Scientist: How does a helical minibinder grip a site where greasy and aromatic side chains lie among charged ones and open backbone groups? The target is ribosome-binding factor A from Lentisphaerota.

Target sequence: MAVDRLKRVNELLRRELSRVFEVLVNPECQSLVTITDVRVAPDLRDATVFVSVYGDEQASQAVLALLAKKRSQIQHAMSRKVILKYTPRLRFELDQTAAKADRVMAILESLQLEEGGERAPAEPKTATGDDLA

Starting binder: MKKKLLKKFKKIYKFLDKFAKKFPTLRRLMKYLYKEFVKRFYKNPKKGAELMVRFLLMNYVNLEPYMTKKDIKQFYKDMLKFLKIYKKIMSQ

Here is the predicted structure of the unmutated complex.
């Protein structure tokens, strides 16, 4: 399977699932839920949908429970809008974006407590530029 | 206080948007969420501010690999100023 094809399927599913979430999920959530990534298995039979929840940890767990409850409805709505050889079975996970964001927040809070800590700009550890290539 | 937070939220959003231009799907989602969280901020400033912090941090994480060290430094600087105002709103 060509990597470019999987990337195109991932992006297609991300876009269409985001629209499905606006109809089936977001109206029932107190928190806003977004899809940040979709990773389809190479055989196109399974897909992991990574979600971000704009709320606390309790809200995140409630969203995961809601998504599991609605999985079949979400899959059905997606299959009506996306023409694929197989309708992949969806699995929902919190993405690492929220965990990484919590770490960035912790750094920022530390700098605020030190009253003018400017050290964080010297500490950005994730590479820039290299990942773009 | 509310005006100041919103002004800085917009500034940081526009800064992040520069890096999202290569990713049309992400950029569209960011614009939608930006508008939505501004609306929620007007309705409930504390809840809206929490959403704004989450929005800025989570999109920064997604876009950081495409930033220079100078860009990352600028994000942190702007975010610290944002958080000072955020804390005042949250303590009310």
């Amino acid at each position: 399977m060509a990597v470019d094809r999987l990337k195109r399927v991932n992006e297609l599913l991300r876009r269409e699932l985001s629209r499905v979430f606006e109809v089936l999920v977001n109206p029932e959530c107190q928190s806003l839920v977004t899809i940040t990534d979709v990773r389809v298995a190479p055989d196109l039979r399974d897909a992991t949908v990574f979600v971000s929840v704009y709320g606390d940890e309790q809200a995140s767990q409630a969203v995961l429970a809601l998504l599991a409850k609605k999985r079949s409805q979400i899959q059905h709505a997606m299959s009506r809008k996306v023409i694929l050889k197989y309708t992949p079975r969806l699995r929902f996970e919190l993405d690492q974006t929220a965990a990484k964001a919590d770490r960035v927040m912790a750094i920022l809070e530390s700098l605020q407590l030190e009253e003018g800590g400017e050290r964080a700009p010297a500490e950005p550890k994730t590479a820039t530029g290299d990942d773009l290539a | 206080m509310k005006k100041k937070l919103l002004k800085k939220f917009k500034k940081i959003y526009k800064f992040l948007d520069k890096f999202a231009k290569k990713f049309p799907t992400l950029r569209r989602l960011m614009k939608y969420l930006y508008k939505e969280f501004v609306k929620r901020f007007y309705k409930n400033p504390k809840k809206g501010a929490e959403l704004m912090v989450r929005f800025l941090l989570m999109n920064y994480v997604n876009l950081e690999p495409y930033m220079t060290k100078k860009d990352i430094k600028q994000f942190y600087k702007d975010m610290l100023k944002f958080l000072k105002i955020y804390k005042k709103i949250m303590s009310q």

Colleague: It has to cover the nonpolar patches without stranding polar groups. Every structure and outcome here is a computed view of the interface, not a measurement. Each candidate is compared with the parent, the best design so far.

Scientist: Binder Leu33 rests against target Leu32 and Tyr54. What does Leu33Ser do?

Colleague: It is predicted to bind better and becomes the parent. Serine only grazes those residues, while binder Asn59 gains a hydrogen bond to target Tyr54. Binder Val53 loses a contact and Arg54 a salt bridge, so the smaller side chain may let the interface resettle.

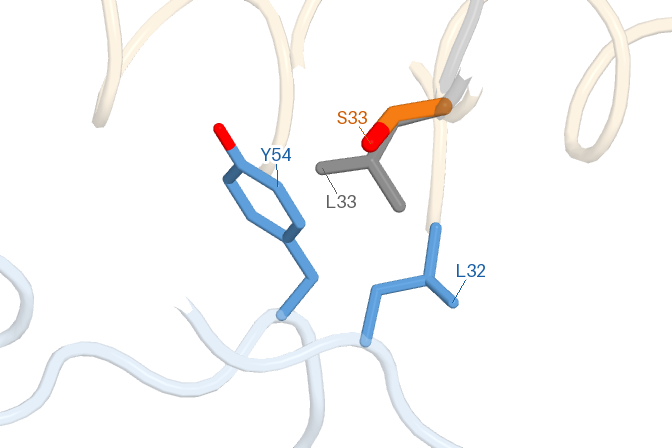
Leu33Ser, with the old side chain gray, the new one orange, and target Leu32 and Tyr54 blue. The close-ups each come from a single predicted structure, whose polar contacts are dashed; only those that persist from model to model count as bonds in the text.

Scientist: And Met79Trp, where methionine touches target Leu108?

Colleague: A large predicted loss. No reliable bound arrangement emerges; perhaps the indole is too bulky here.

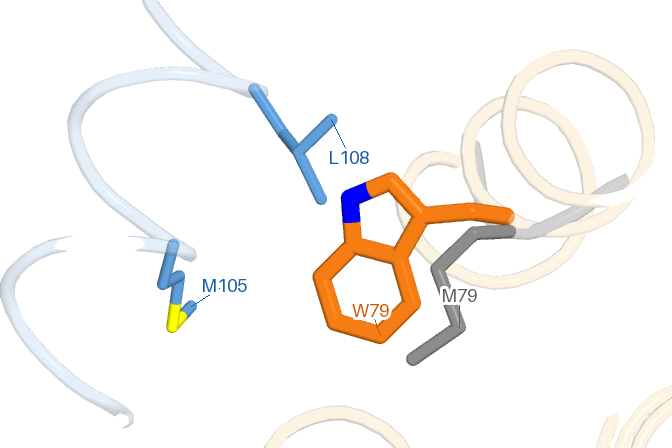
Met79Trp beside target Met105 and Leu108.

Scientist: Binder Val61 meets target Thr97, Lys100 and Ala101. How about Val61Tyr?

Colleague: This candidate is expected to be a much weaker binder. Its placement is uncertain, so crowding by the ring is only a guess.

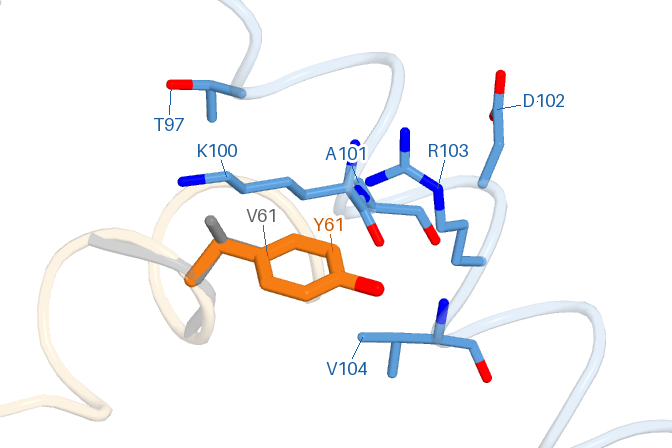
Val61Tyr with target Thr97, Lys100, Ala101 and Val104.

Scientist: What about Leu83Tyr? That leucine lies against target Met105 and Leu108.

Colleague: The prediction is essentially unchanged, and leucine stays. Tyrosine keeps those contacts, reaches target Gln112 and hydrogen-bonds to Glu109. Other hydrogen bonds to Gln112 disappear, possibly cancelling the benefit.

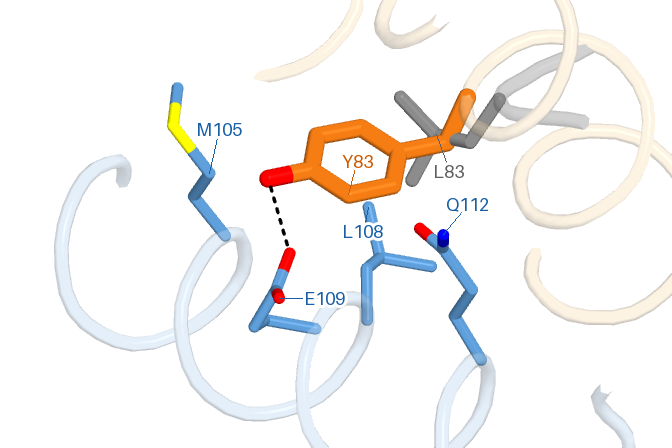
Leu83Tyr with target Met105, Leu108, Glu109 and Gln112.

Scientist: Binder Leu29 touches target Thr34. What happens with Leu29Gln?

Colleague: It comes out far ahead in the prediction and is carried forward. Glutamine contacts target Ser18, Thr34 and Ile35, and hydrogen-bonds to the Ile35 backbone. Pairing an amide with that strand probably anchors the binder's second helix, whose Thr25, Arg28 and Tyr32 now reach target Arg14, Arg19 and Asn26, respectively.

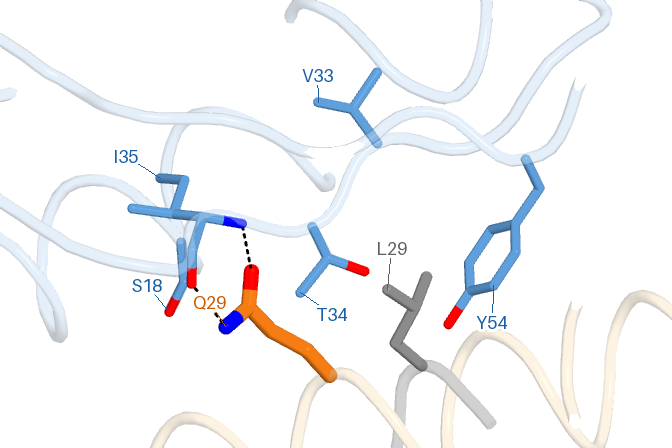
Leu29Gln among target Ser18, Thr34 and Ile35.

Scientist: Binder Glu36 leans on target Leu32. What of Glu36Asp?

Colleague: It is predicted to bind far worse, with no dependable structure to inspect. The charge is unchanged, so the shorter reach may be responsible.

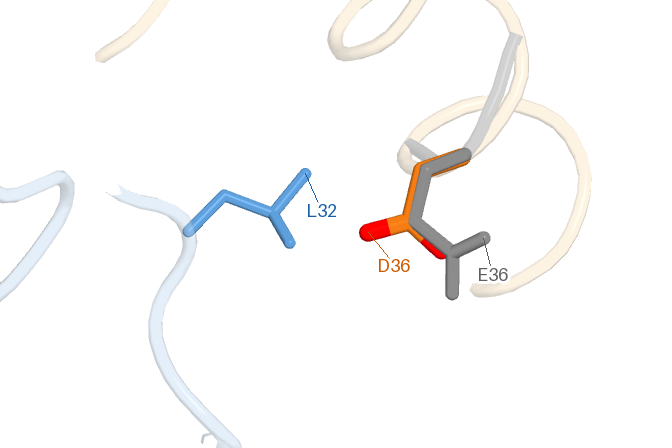
Glu36Asp near target Leu32.

Scientist: And Glu36Lys, at that same contact?

Colleague: Also a large predicted loss. Lysine still touches target Leu32, but binder Thr25 leaves target Arg14, and binder Lys84 loses its salt bridge to target Glu115. The local contact doesn't explain this.

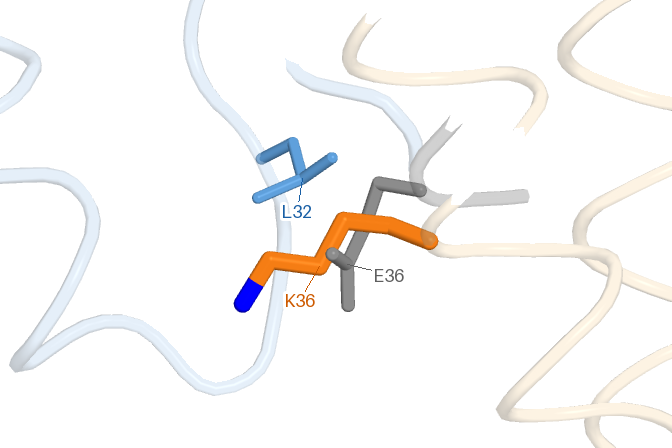
Glu36Lys near target Leu32.

Scientist: Suppose Phe37Trp comes with Tyr76Ile. The phenylalanine touches target Leu32 and Tyr54; the tyrosine touches target Val104, Ile107, Leu108 and Leu111.

Colleague: The pair falls far behind in the prediction. Tryptophan merely brushes target Tyr54, and isoleucine retains only Leu108. Poorer packing is a plausible cause, but this candidate cannot separate the edits.

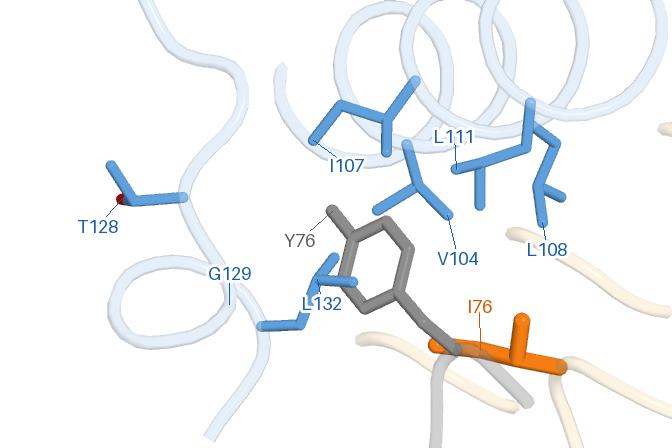
Tyr76Ile facing target Val104, Ile107, Leu108 and Leu111.

Scientist: How about Met58Ile with Leu80Lys? Methionine spans target Ser52, Val53, Tyr54, Thr97 and Ala98, and leucine meets target Leu108, Leu111 and Gln112.

Colleague: That is expected to be a weaker binder. Isoleucine keeps just Tyr54 and Thr97 on the target; lysine keeps Leu111 and forms a salt bridge with Glu115. The bridge may not repay the packing lost across both positions.

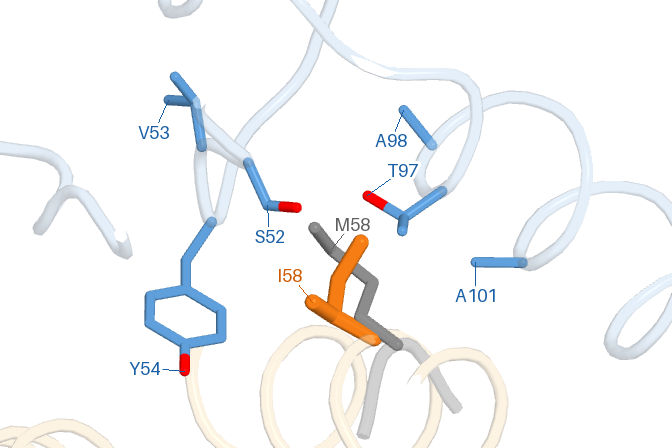
Met58Ile with target Ser52, Tyr54, Thr97 and Ala98.

Scientist: Binder Ile72 has no consistent target contact. Does Ile72Leu matter?

Colleague: It comes out level in the prediction, so the parent stands. Leucine makes no lasting contact either, which probably explains the indifference.

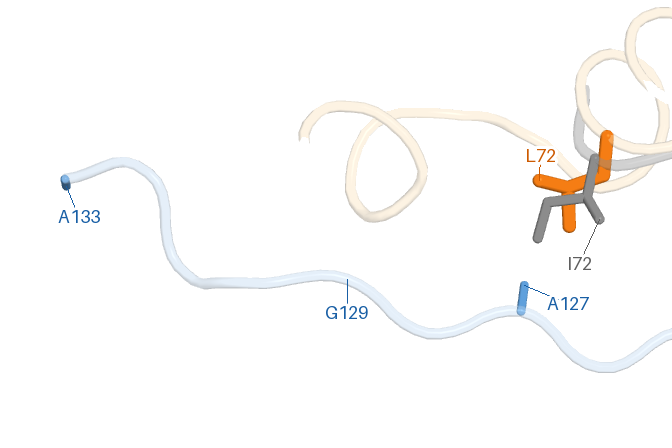
Ile72Leu with target Ala127, Gly129 and Ala133.

Scientist: What about Phe23Asp plus Phe37Ile? Binder Phe23, in a loop, has no regular target partner, while Phe37 sits against target Leu32 and Tyr54.

Colleague: A predicted gain, and both edits join the parent. Aspartate forms a salt bridge with target Arg14, despite lying near the like-charged Glu11. Isoleucine preserves the ring's contacts. Binder Thr25 also hydrogen-bonds to target Glu11, and binder Arg40 reaches target Leu32. Charge pairing, a trimmer side chain or both could contribute.

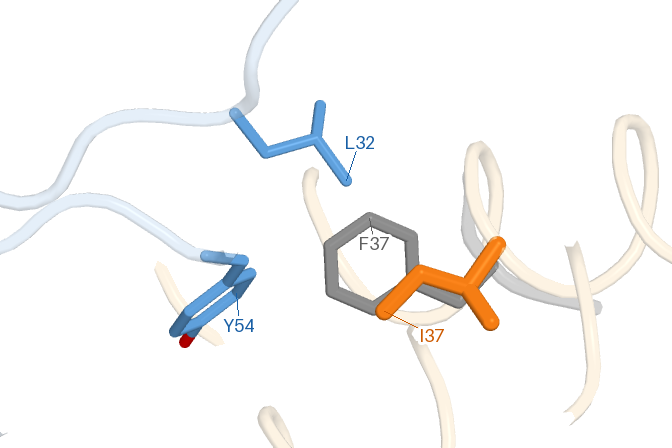
Phe37Ile beside target Leu32 and Tyr54.

Scientist: Binder Thr25 has that hydrogen bond and touches target Arg14. What follows from Thr25Val?

Colleague: Little predicted change, so threonine remains. Valine lies against target Arg14 and Arg15. The hydrogen bond goes, but binder Asp23 no longer sits close to target Glu11, and the effects may offset each other.

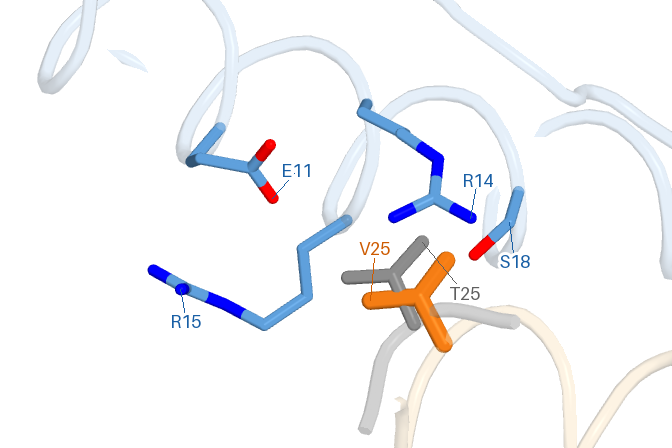
Thr25Val with target Glu11, Arg14, Arg15 and Ser18.

Scientist: In this parent, binder Ser33 touches target Tyr54. What does Ser33Phe do?

Colleague: It is predicted to bind worse. The ring reaches target Asn26, Leu32, Val33 and Tyr54, yet binder Glu36 and Arg40 lose Leu32, and binder Ile37 loses Tyr54. Bulk here seems to hinder neighboring contacts, consistent with serine's edge over leucine.

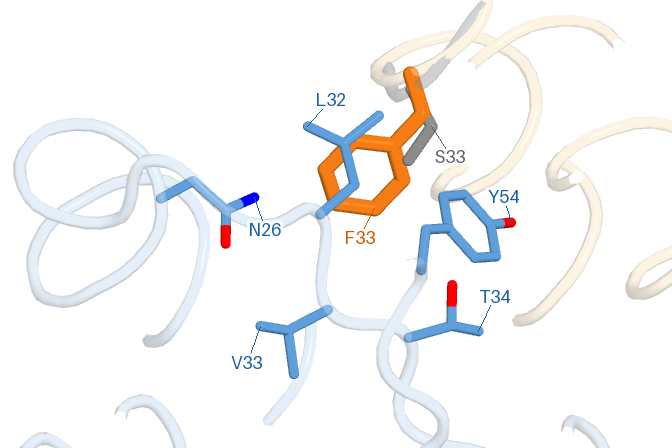
Ser33Phe among target Asn26, Leu32, Val33 and Tyr54.

Scientist: And Tyr76Val? The tyrosine still covers target Val104, Ile107, Leu108 and Leu111.

Colleague: It is expected to bind about equally well, and tyrosine is retained. Valine touches only target Leu108, while the backbone of binder Leu80 gains a hydrogen bond to target Gln112. The ring appears dispensable, which casts suspicion on Phe37Trp in the earlier pair without proving it responsible.

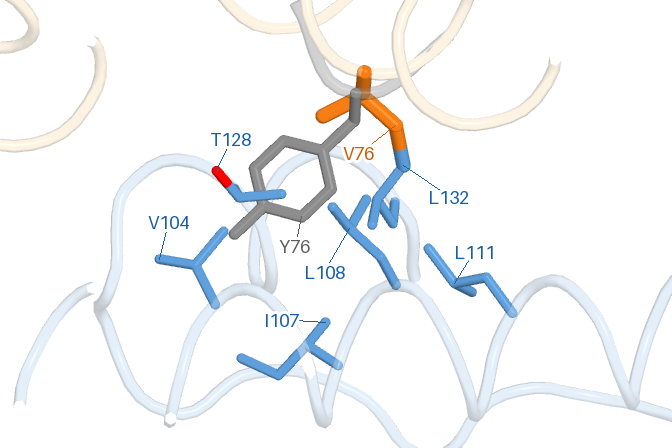
Tyr76Val facing target Val104, Ile107, Leu108 and Leu111.

Scientist: Consider Phe55Ile with Met58Lys. Both old residues touch target Tyr54, and methionine also meets target Ser52, Thr97 and Ala98.

Colleague: This candidate comes out far behind in the prediction. Both new residues touch Tyr54, and lysine keeps Thr97 and Ala98 while hydrogen-bonding to target Ser52 and the Val53 backbone. However, binder Ser33 and Ile37 lose Tyr54, and binder Arg54 loses its bridge to target Asp102. Burying a charge may be costly, though removing the ring could matter too.

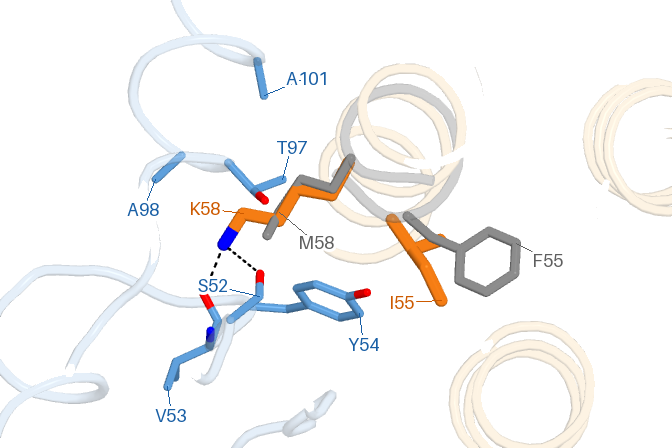
Met58Lys and Phe55Ile with target Ser52, Val53, Tyr54 and Thr97.

Scientist: What about Glu36Arg with Asn59Asp? Glutamate contacts target Leu32, and asparagine hydrogen-bonds to target Tyr54.

Colleague: A predicted tie, so neither is adopted. Both interactions survive, although binder Ile37 loses Tyr54 and binder Arg40 loses Leu32. A negative charge at binder position 36 seems unnecessary, at least alongside Asp59.

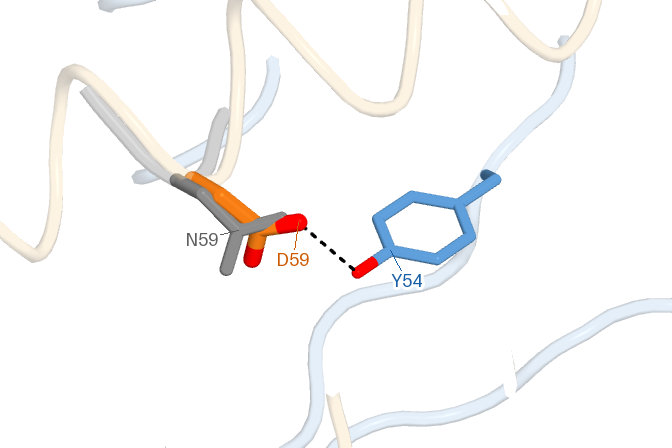
Asn59Asp beside target Tyr54.

Scientist: Which design leads overall?

Colleague: The one carrying Leu33Ser, Leu29Gln, Phe23Asp and Phe37Ile, which is predicted to bind far better than the start, with a confidently modelled interface.

Its sequence: MKKKLLKKFKKIYKFLDKFAKKDPTLRRQMKYSYKEIVKRFYKNPKKGAELMVRFLLMNYVNLEPYMTKKDIKQFYKDMLKFLKIYKKIMSQ

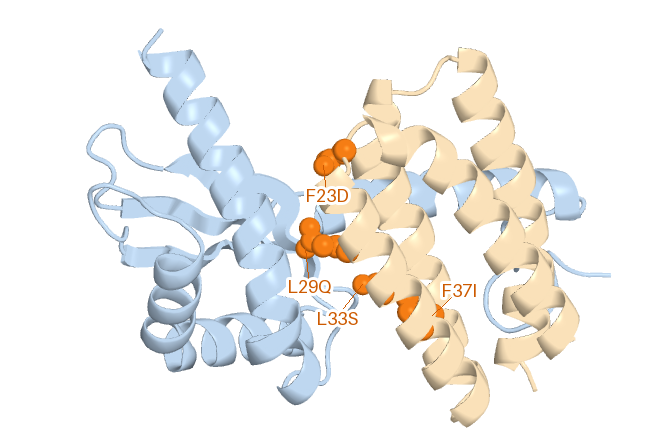
The whole final complex, with the target pale blue, the binder pale orange, and side chains that differ from the start as orange spheres.

Scientist: So what does this target want from a binder?

Colleague: The predictions favor glutamine at binder position 29 to meet the target's Ile35 backbone, and a small residue at 33. Around target Leu32 and Tyr54, they favor a design with nonpolar Ile37, Phe55 and Met58 and a hydrogen-bonding partner at 59. Binder Asp23, opposite target Arg14, is supported only together with Ile37. Along the target helix running from Thr97, the favored design keeps compact Val61, flexible Met79 and nonpolar Leu80, while binder positions 25, 72, 76 and 83 show some latitude.

The predictions disfavor large rings at binder positions 33, 61 and 79, and aspartate or lysine at 36. Tryptophan at 37 and replacements at 55, 58 and 80 deserve caution, though that evidence comes from paired edits. Extra contacts at one position can cost its neighbors theirs, so each edit is best judged across the whole interface.